# Designing a minibinder for a MarR family regulator

Our target was a MarR family winged helix-turn-helix transcriptional regulator from Enterobacterales.

Target sequence: MSVQISEVARSRKKIQMWVTVMMGRQHRRYRACADQRLAHLGVSSTLGWPLIMIGRHPVGIRHGKLSKELGIESPSLLRPVNQLINNGLVVREEDPTDKRAKILRLTEAGRDNSLRIEALLHELRDELFADLSDNELERFARFMECMGKRLDVHLSSLLTR

Starting binder sequence: SSFRAQIRQAANEARRIERLARNPRIRAAARALLAAIQALASEMYNFYNNEIDEGSPEYQREFRRLARRLDALSDQVDDLIIERYNSD

The predicted pose of the binder on its target:
């Protein structure tokens, strides 16, 4: 019994390590698959993700908020946004509530493209989760939410000084 | 996640393994991976400074090539993390 207790502890520790490593690996692989699907639509990953995110804000979104939601620095977003404008998919306008600020919105063509990309990503997710029951998928989603909340607490304590 | 964040993360992990692994083969593998990651970082810096049209097929091909190499190096670092954990 004591050896079994020790083995369980080591097994749990190894499973925890495996899961955290695999989360990063599978996320990279998911993005690679998504990017390949976008490429078949003729949309680069550097353009497709900003396009989708702008589309989720029908009243418009400021450049700074867009960069935060995409998890990239504001200067890195300048070229993709300019390409989307040049391609007729996005417009840059003055924010009606603050003339010092600009907002980004989709054109009609941008909205059509964004909807096609969203549908393609949905197909990919359907394939990835095909073997999970609804209960299994919901349980995994709750696990992810729980871990996120614990990480938020930890990260907040590192930043408070 | 930008390439810069992923490069920094992979390099930091490789340095940690090189410094801390008890197995000299694992330390040597980590050192080689770190060198490859640093070479890729240099390549990516040059890529972003070349002012290639981001919508062009040339940009898309090179972007995907660099992304795949970074993912492969990240995966190799992950494998060393697991191998070190199992051997140390």
């Amino acid at each position: 019994m004591s050896v079994q207790i020790s083995e369980v502890a080591r097994s749990r520790k190894k499973i925890q390590m495996w899961v955290t490593v695999m989360m990063g690996r599978q996320h990279r692989r998911y993005r690679a698959c998504a990017d390949q699907r976008l490429a078949h639509l003729g949309v680069s990953s550097t353009l497709g993700w900003p396009l989708i995110m702008i589309g989720r804000h029908p009243v418009g979104i400021r450049h700074g908020k867009l960069s935060k939601e995409l998890g990239i620095e504001s200067p890195s977003l300048l070229r993709p946004v300019n390409q989307l404008i040049n391609n007729g998919l996005v417009v840059r306008e003055e924010d009606p509530t603050d003339k010092r600020a600009k907002i980004l919105r989709l054109t009609e063509a941008g909205r059509d493209n964004s909807l096609r990309i969203e549908a393609l990503l949905h197909e990919l997710r359907d394939e990835l989760f095909a073997d999970l029951s609804d209960n299994e998928l919901e349980r995994f989603a709750r696990f992810m939410e729980c871990m996120g909340k614990r990480l938020d607490v930890h990260l907040s304590s590192l930043l408070t000084r | 996640s930008s390439f810069r964040a992923q490069i920094r993360q992979a390099a930091n992990e490789a340095r940690r393994i090189e410094r801390l692994a008890r197995n000299p083969r694992i330390r040597a593998a980590a050192r080689a991976l770190l060198a490859a990651i640093q070479a890729l970082a240099s390549e990516m810096y040059n890529f972003y400074n070349n002012e290639i049209d981001e919508g062009s097929p040339e940009y898309q091909r090179e972007f995907r090539r660099l992304a795949r190499r970074l993912d492969a190096l990240s995966d190799q670092v992950d494998d060393l993390i697991i191998e070190r954990y199992n051997s140390d």

Every structure and binding outcome here was predicted by computer, and none was measured.

## 1. Q60M and D79W

We began with Q60M and D79W, both in the binder's third helix. The starting design had no reliable placement on the target, so neither Gln60 nor Asp79 had known partners.

The pair was computed to be unfavorable. The added hydrophobic bulk left the placement unresolved, with no contacts to explain why.

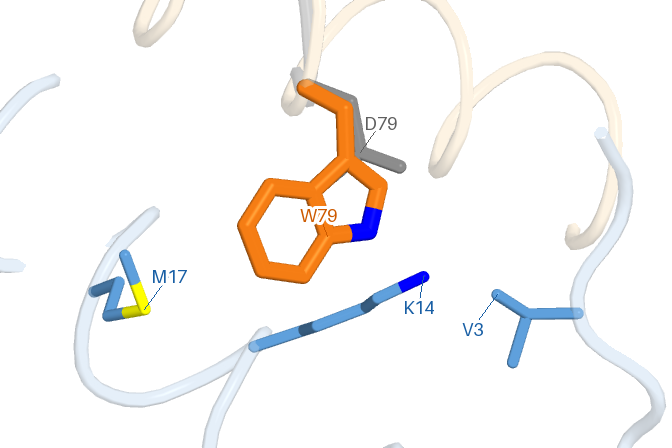
D79W near target Val3, Lys14 and Met17, with the old binder overlaid on the new pose, the old side chain in gray, the new in orange and target residues in blue. Throughout, dashed lines are the polar contacts of just the one model drawn; a bond that most other predictions lack is treated as absent in the text.

## 2. Y48F and S74G

Back on the starting design, Y48F removed a hydroxyl from helix 2 and S74G removed a side chain from helix 3. Neither old residue had assignable contacts.

This variant came out behind in the prediction, again without a dependable pose. Glycine tends to loosen helices, which may have contributed.

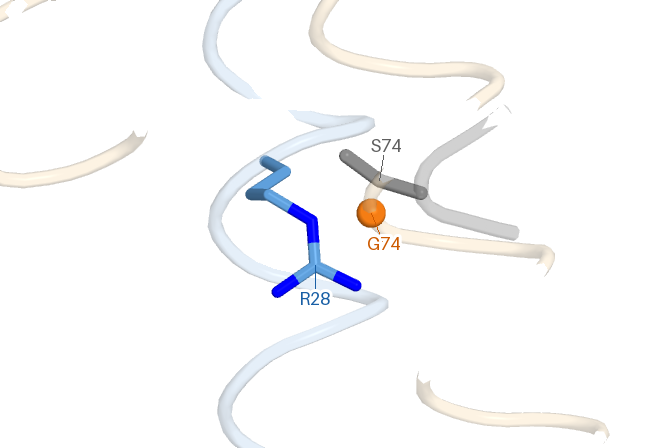
S74G beside target Arg28.

## 3. D53R and D79E

D53R reversed a charge in the loop between binder helices 2 and 3, while D79E lengthened an acid in helix 3. The partners of both aspartates were unknown.

Predicted binding was weaker, and the uncertain placement offered no structural explanation.

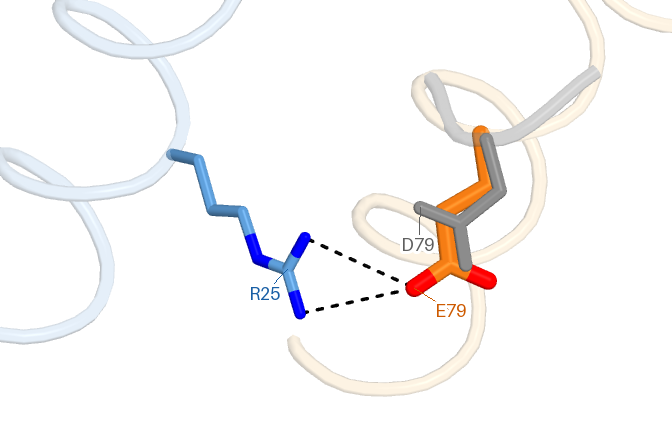
D79E beside target Arg25.

## 4. Q9T and Q60M

This round paired Q9T, in helix 1, with Q60M. Each replaced a glutamine with no established target contact.

By the model, the variant was less likely to bind, and it found no settled position. Q60M had now appeared in two losing pairs, but never alone, so its own effect remained open.

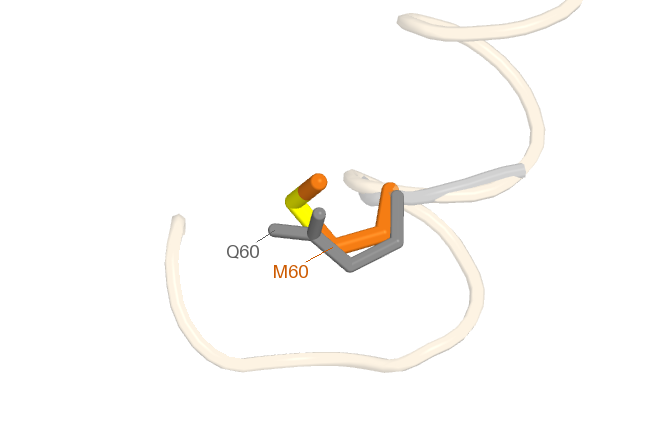
Q60M, with the old binder overlaid on the new pose and no target residue near enough to draw.

## 5. F63L and D75K

In helix 3, F63L exchanged a ring for a smaller aliphatic group, and D75K turned an acid into a base. We had no trustworthy contacts for Phe63 or Asp75.

The design was predicted to bind worse. With its pose still uncertain, we could not tell whether shape or charge was responsible.

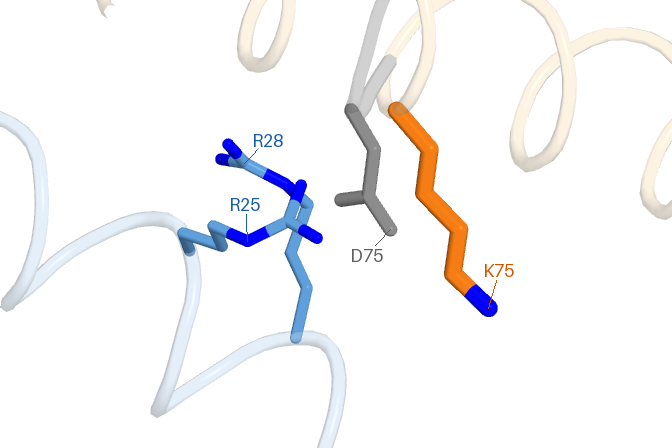
D75K beside target Arg25 and Arg28.

## 6. D78V and I82M

Farther along that helix, D78V removed a negative charge and I82M introduced a more flexible hydrophobic side chain. Neither Asp78 nor Ile82 had defined partners.

The prediction put this pair behind the starting design, with no convincing interface to show why.

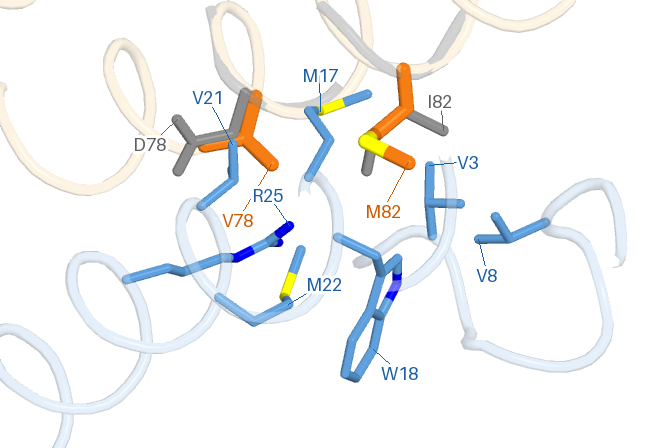
I82M and D78V among target residues including Met17, Trp18, Val21, Met22 and Arg25.

## 7. F63I and Y85R

F63I and Y85R took away two aromatic rings in helix 3, neither with known contacts.

Together they were computed to be unfavorable, and the binder remained unplaced. Both aliphatic replacements for Phe63 had now lost, suggesting the ring might matter, although each had a companion substitution.

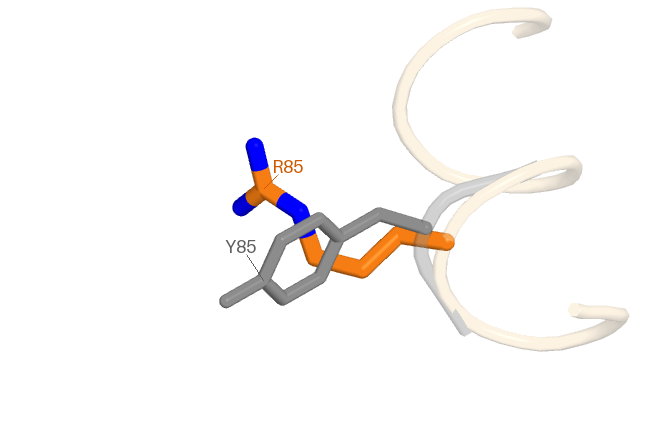
Y85R, with the old binder overlaid on the new pose and no target residue within drawing range.

## 8. E54L and D71I

Next, E54L in the loop and D71I in helix 3 replaced acids with branched hydrophobic residues. As before, the old side chains had no assignable partners.

Predicted binding was far stronger, and this design became the running best, with a well-defined pose. Binder Leu54 nestled against target Thr46, Leu47, Arg79, Pro80 and Gln83, while its backbone hydrogen-bonded to Ser44. Binder Ile71 rested on target Ala32.

Why might that help? Burying a carboxylate costs it its surrounding water, whereas leucine and isoleucine sit comfortably against nonpolar atoms. Leu54 made the broader contact, but the substitutions came together and we cannot divide the credit.

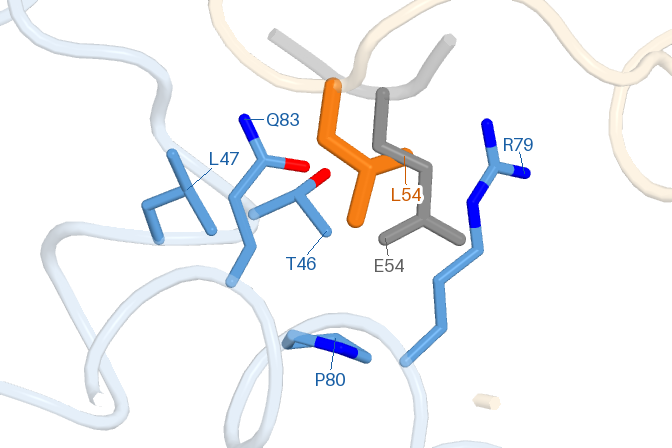
E54L among target Thr46, Leu47, Arg79, Pro80 and Gln83.

## 9. D53P and D75K

On the new running best, we had D53P and D75K. Binder Asp53 had hydrogen-bonded to target Gln83. Binder Asp75 had formed salt bridges with target Arg25, Arg28 and Arg29, also packing against Arg25 and sharing a backbone hydrogen bond with it.

The variant came out far behind in the prediction, and the pose became unreliable. Lysine would bring positive charge into an arginine cluster, which could also explain round 5. Proline, meanwhile, would remove a hydrogen-bonding side chain and constrain the loop.

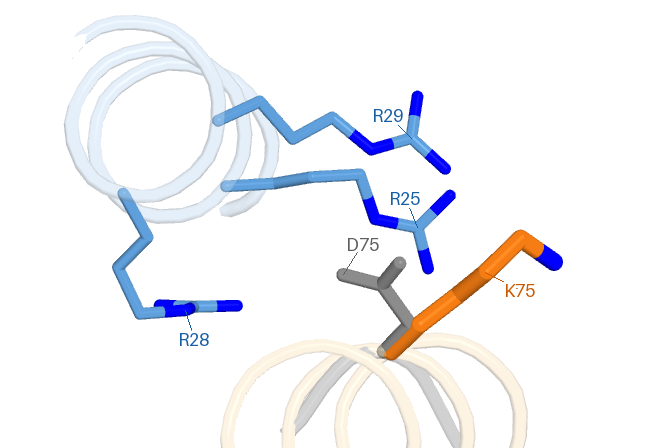
D75K near target Arg25, Arg28 and Arg29, with the variant overlaid on the earlier pose.

## 10. R4E and L54N

R4E altered helix 1, where binder Arg4 had formed a salt bridge with target Glu73. L54N altered the leucine lying against target Thr46, Leu47, Arg79, Pro80 and Gln83.

The model made this design much less likely to bind and could no longer place it securely. Glu4 would probably repel target Glu73, and polar asparagine, like the original glutamate, may suit the leucine's patch poorly.

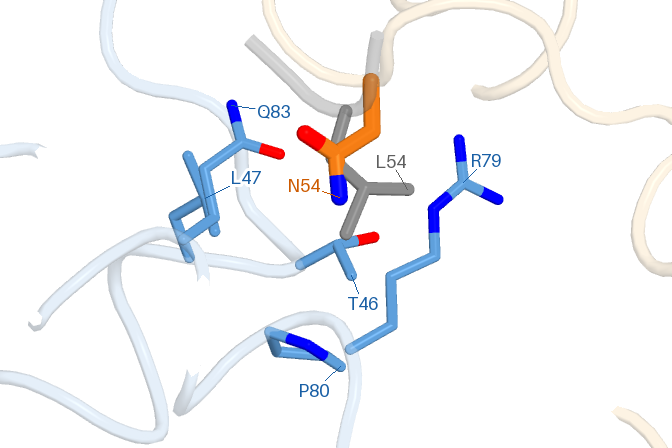
L54N near target Thr46, Leu47, Arg79, Pro80 and Gln83, with the variant overlaid on the earlier pose.

## 11. E51M and Y59W

Then came E51M in the loop and Y59W in helix 3. Binder Glu51 had made a backbone hydrogen bond to target Arg79, and binder Tyr59 had both packed against and hydrogen-bonded to target Thr46.

This pair was predicted to bind far worse, with no dependable pose. Tryptophan is bulkier and lacks tyrosine's hydroxyl, so it may have spoiled the fit. Methionine could in principle keep a backbone bond, but it removed a negative charge near an arginine.

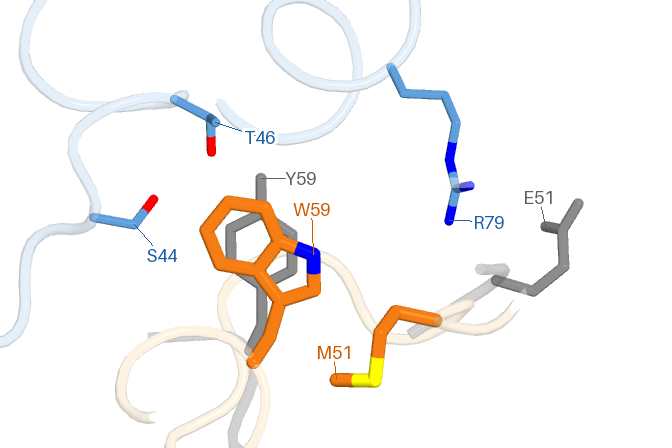
Y59W and E51M near target Ser44, Thr46 and Arg79.

## 12. I71F

Here a single substitution, I71F, enlarged the helix 3 residue resting on target Ala32.

It was computed to be unfavorable. Phe71 kept the Ala32 contact and reached target Arg28, but binder Asp75 lost its salt bridge with target Arg29. The ring probably disturbed the neighboring charge pairing, at a cost the extra packing did not repay.

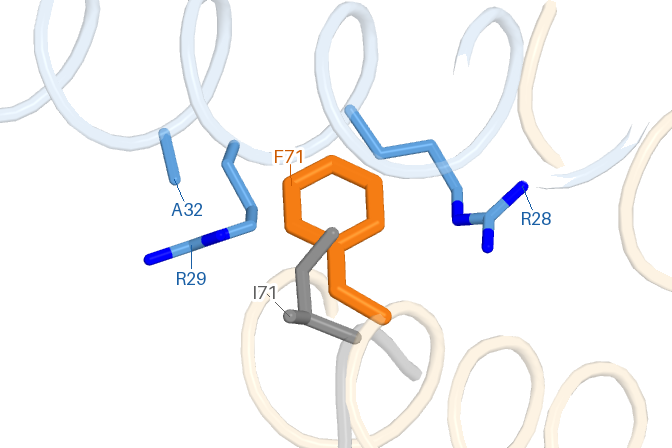
I71F beside target Arg28, Arg29 and Ala32.

## 13. R4K

R4K exchanged one base for another at the binder position paired with target Glu73.

Predicted binding was essentially unchanged, and the running best kept Arg4. Lysine preserved the salt bridge, while binder Tyr85 gained a contact with target Lys13. Either positive side chain appeared to serve.

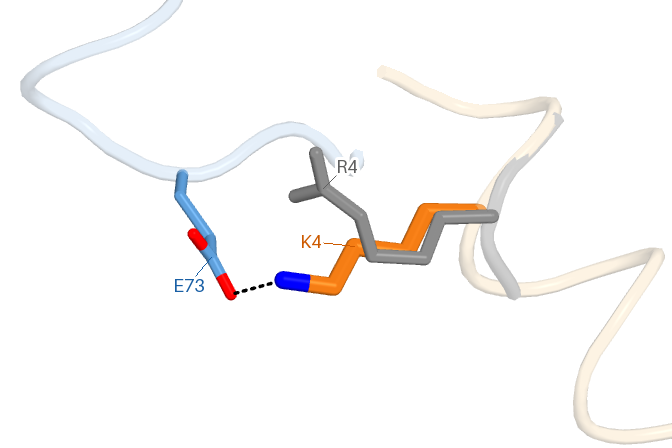
R4K beside target Glu73.

## 14. Q60M and S74A

This round combined Q60M and S74A in helix 3. Binder Gln60 had leaned on target Ser44, and binder Ser74 on target Arg28.

The pair came out ahead in the prediction and became the running best. Met60 spread across target loop residues Gly42, Val43 and Ser44, while Ala74 kept the Arg28 contact.

Flexible, nonpolar methionine may follow that loop more closely, and alanine favors a helix, unlike the glycine of round 2. Either could explain the gain. Q60M had lost in rounds 1 and 4, but with different companions and before Leu54 and Ile71 were present, so any benefit may depend on context.

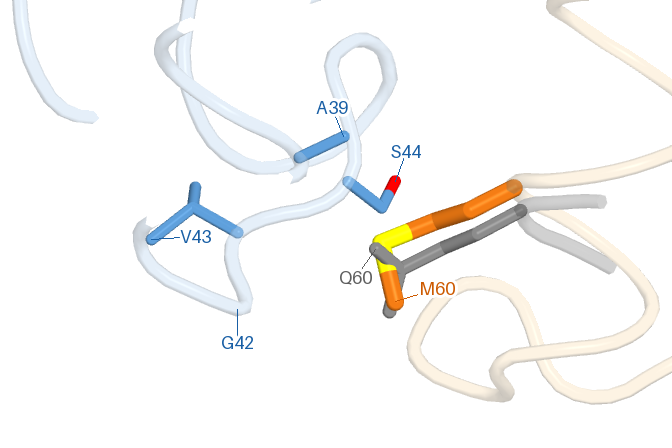
Q60M beside target Ala39, Gly42, Val43 and Ser44.

## 15. Q9D and G55N

With Met60 and Ala74 carried forward, the substitutions were Q9D in helix 1 and G55N in the loop. Binder Gln9 had no consistent target contact, and Gly55 only grazed target Ser44, Leu47 and Gln83.

Predicted binding was much weaker, and the defined pose was lost. Those sparse contacts explain little. A side chain at 55 might crowd the loop beside Leu54, or aspartate might destabilize helix 1.

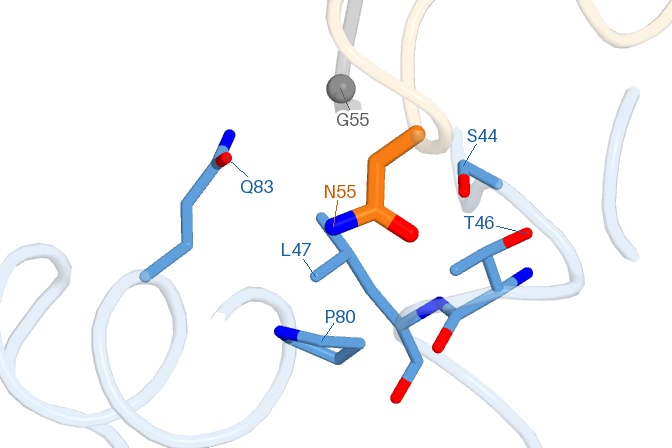
G55N near target Ser44, Thr46, Leu47, Pro80 and Gln83, with the variant overlaid on the earlier pose.

## 16. I52Y and D75S

I52Y enlarged a binder loop residue that had made a backbone hydrogen bond to target Arg79. D75S neutralized the acid facing target Arg25, Arg28 and Arg29.

The combination was computed to be strongly unfavorable and had no reliable placement. Serine cannot form salt bridges, and every variant lacking Asp75 had lost. That suggests the charge mattered, although it was never changed alone and Tyr52 may have distorted the loop.

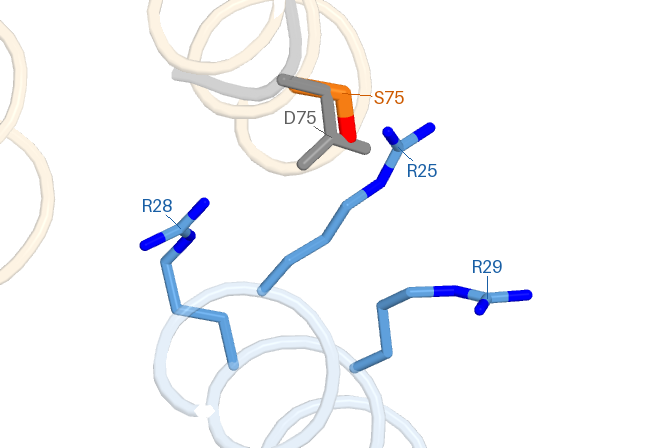
D75S beside target Arg25, Arg28 and Arg29.

## 17. S2Y

S2Y put an aromatic ring near the start of helix 1, where binder Ser2 had merely brushed target Gly71 and Ile72.

The design was predicted to bind better and became the running best. Tyr2 packed against target His27, Arg28 and Arg31, hydrogen-bonding to His27 and to the backbone of Arg28. Binder Phe3 also gained contact with target Arg31, and binder Ile71 with target Arg28. Tyrosine probably suited this polar surface because it offers both a broad packing face and a hydroxyl.

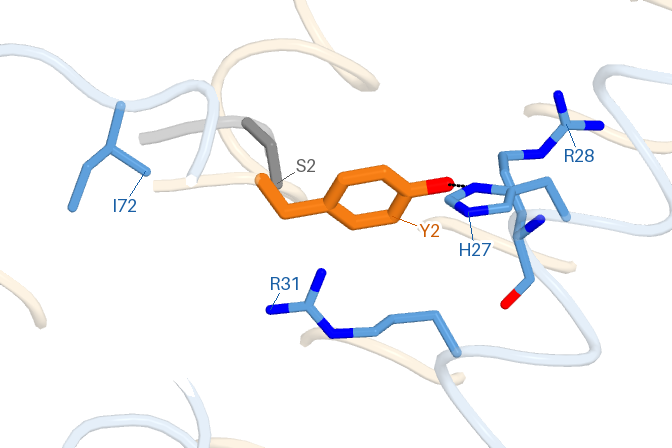
S2Y among target His27, Arg28, Arg31 and Ile72.

## What this target wants from a binder

The best design overall carried S2Y, E54L, Q60M, D71I and S74A, and was predicted to bind far better than the start.

Final binder sequence: SYFRAQIRQAANEARRIERLARNPRIRAAARALLAAIQALASEMYNFYNNEIDLGSPEYMREFRRLARRLIALADQVDDLIIERYNSD

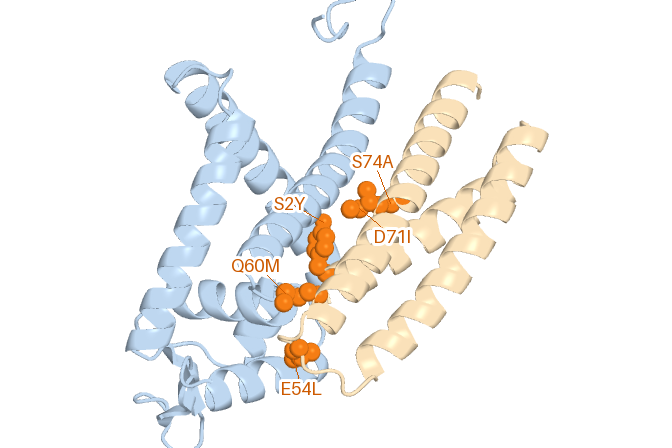
The final complex, with the target in pale blue, the binder in pale orange and side chains that differ from the start as orange spheres.

So what did the predictions favor? At the binder's loop, they favored hydrophobic Leu54 against the target patch around Leu47 and Pro80. Beside it, residues 50 to 52 made backbone hydrogen bonds to target Arg79, and Asp53 hydrogen-bonded to target Gln83.

Along helix 3, they favored a mixture of packing and charge. Binder Tyr59 met target Thr46, flexible Met60 covered the target's Gly42 to Ser44 loop, and aromatic Phe63 lay against target Asp35 and Ser45. Medium-sized Ile71 and small Ala74 sat by target Arg28. Binder Asp75, Asp78 and Asp79 supplied negative charge to the target's arginine cluster, while Ile82 and Tyr85 packed around target Met17. In helix 1, the predictions favored tyrosine at position 2, reaching target His27, Arg28 and Arg31.

As for what to avoid, the most direct computed evidence was against phenylalanine at binder position 71. Paired substitutions also argued, less conclusively, against a polar residue at 54, loss of the acid at 75, a negative charge at 4, tryptophan at 59, and reshaping the loop at 51 to 53 or 55.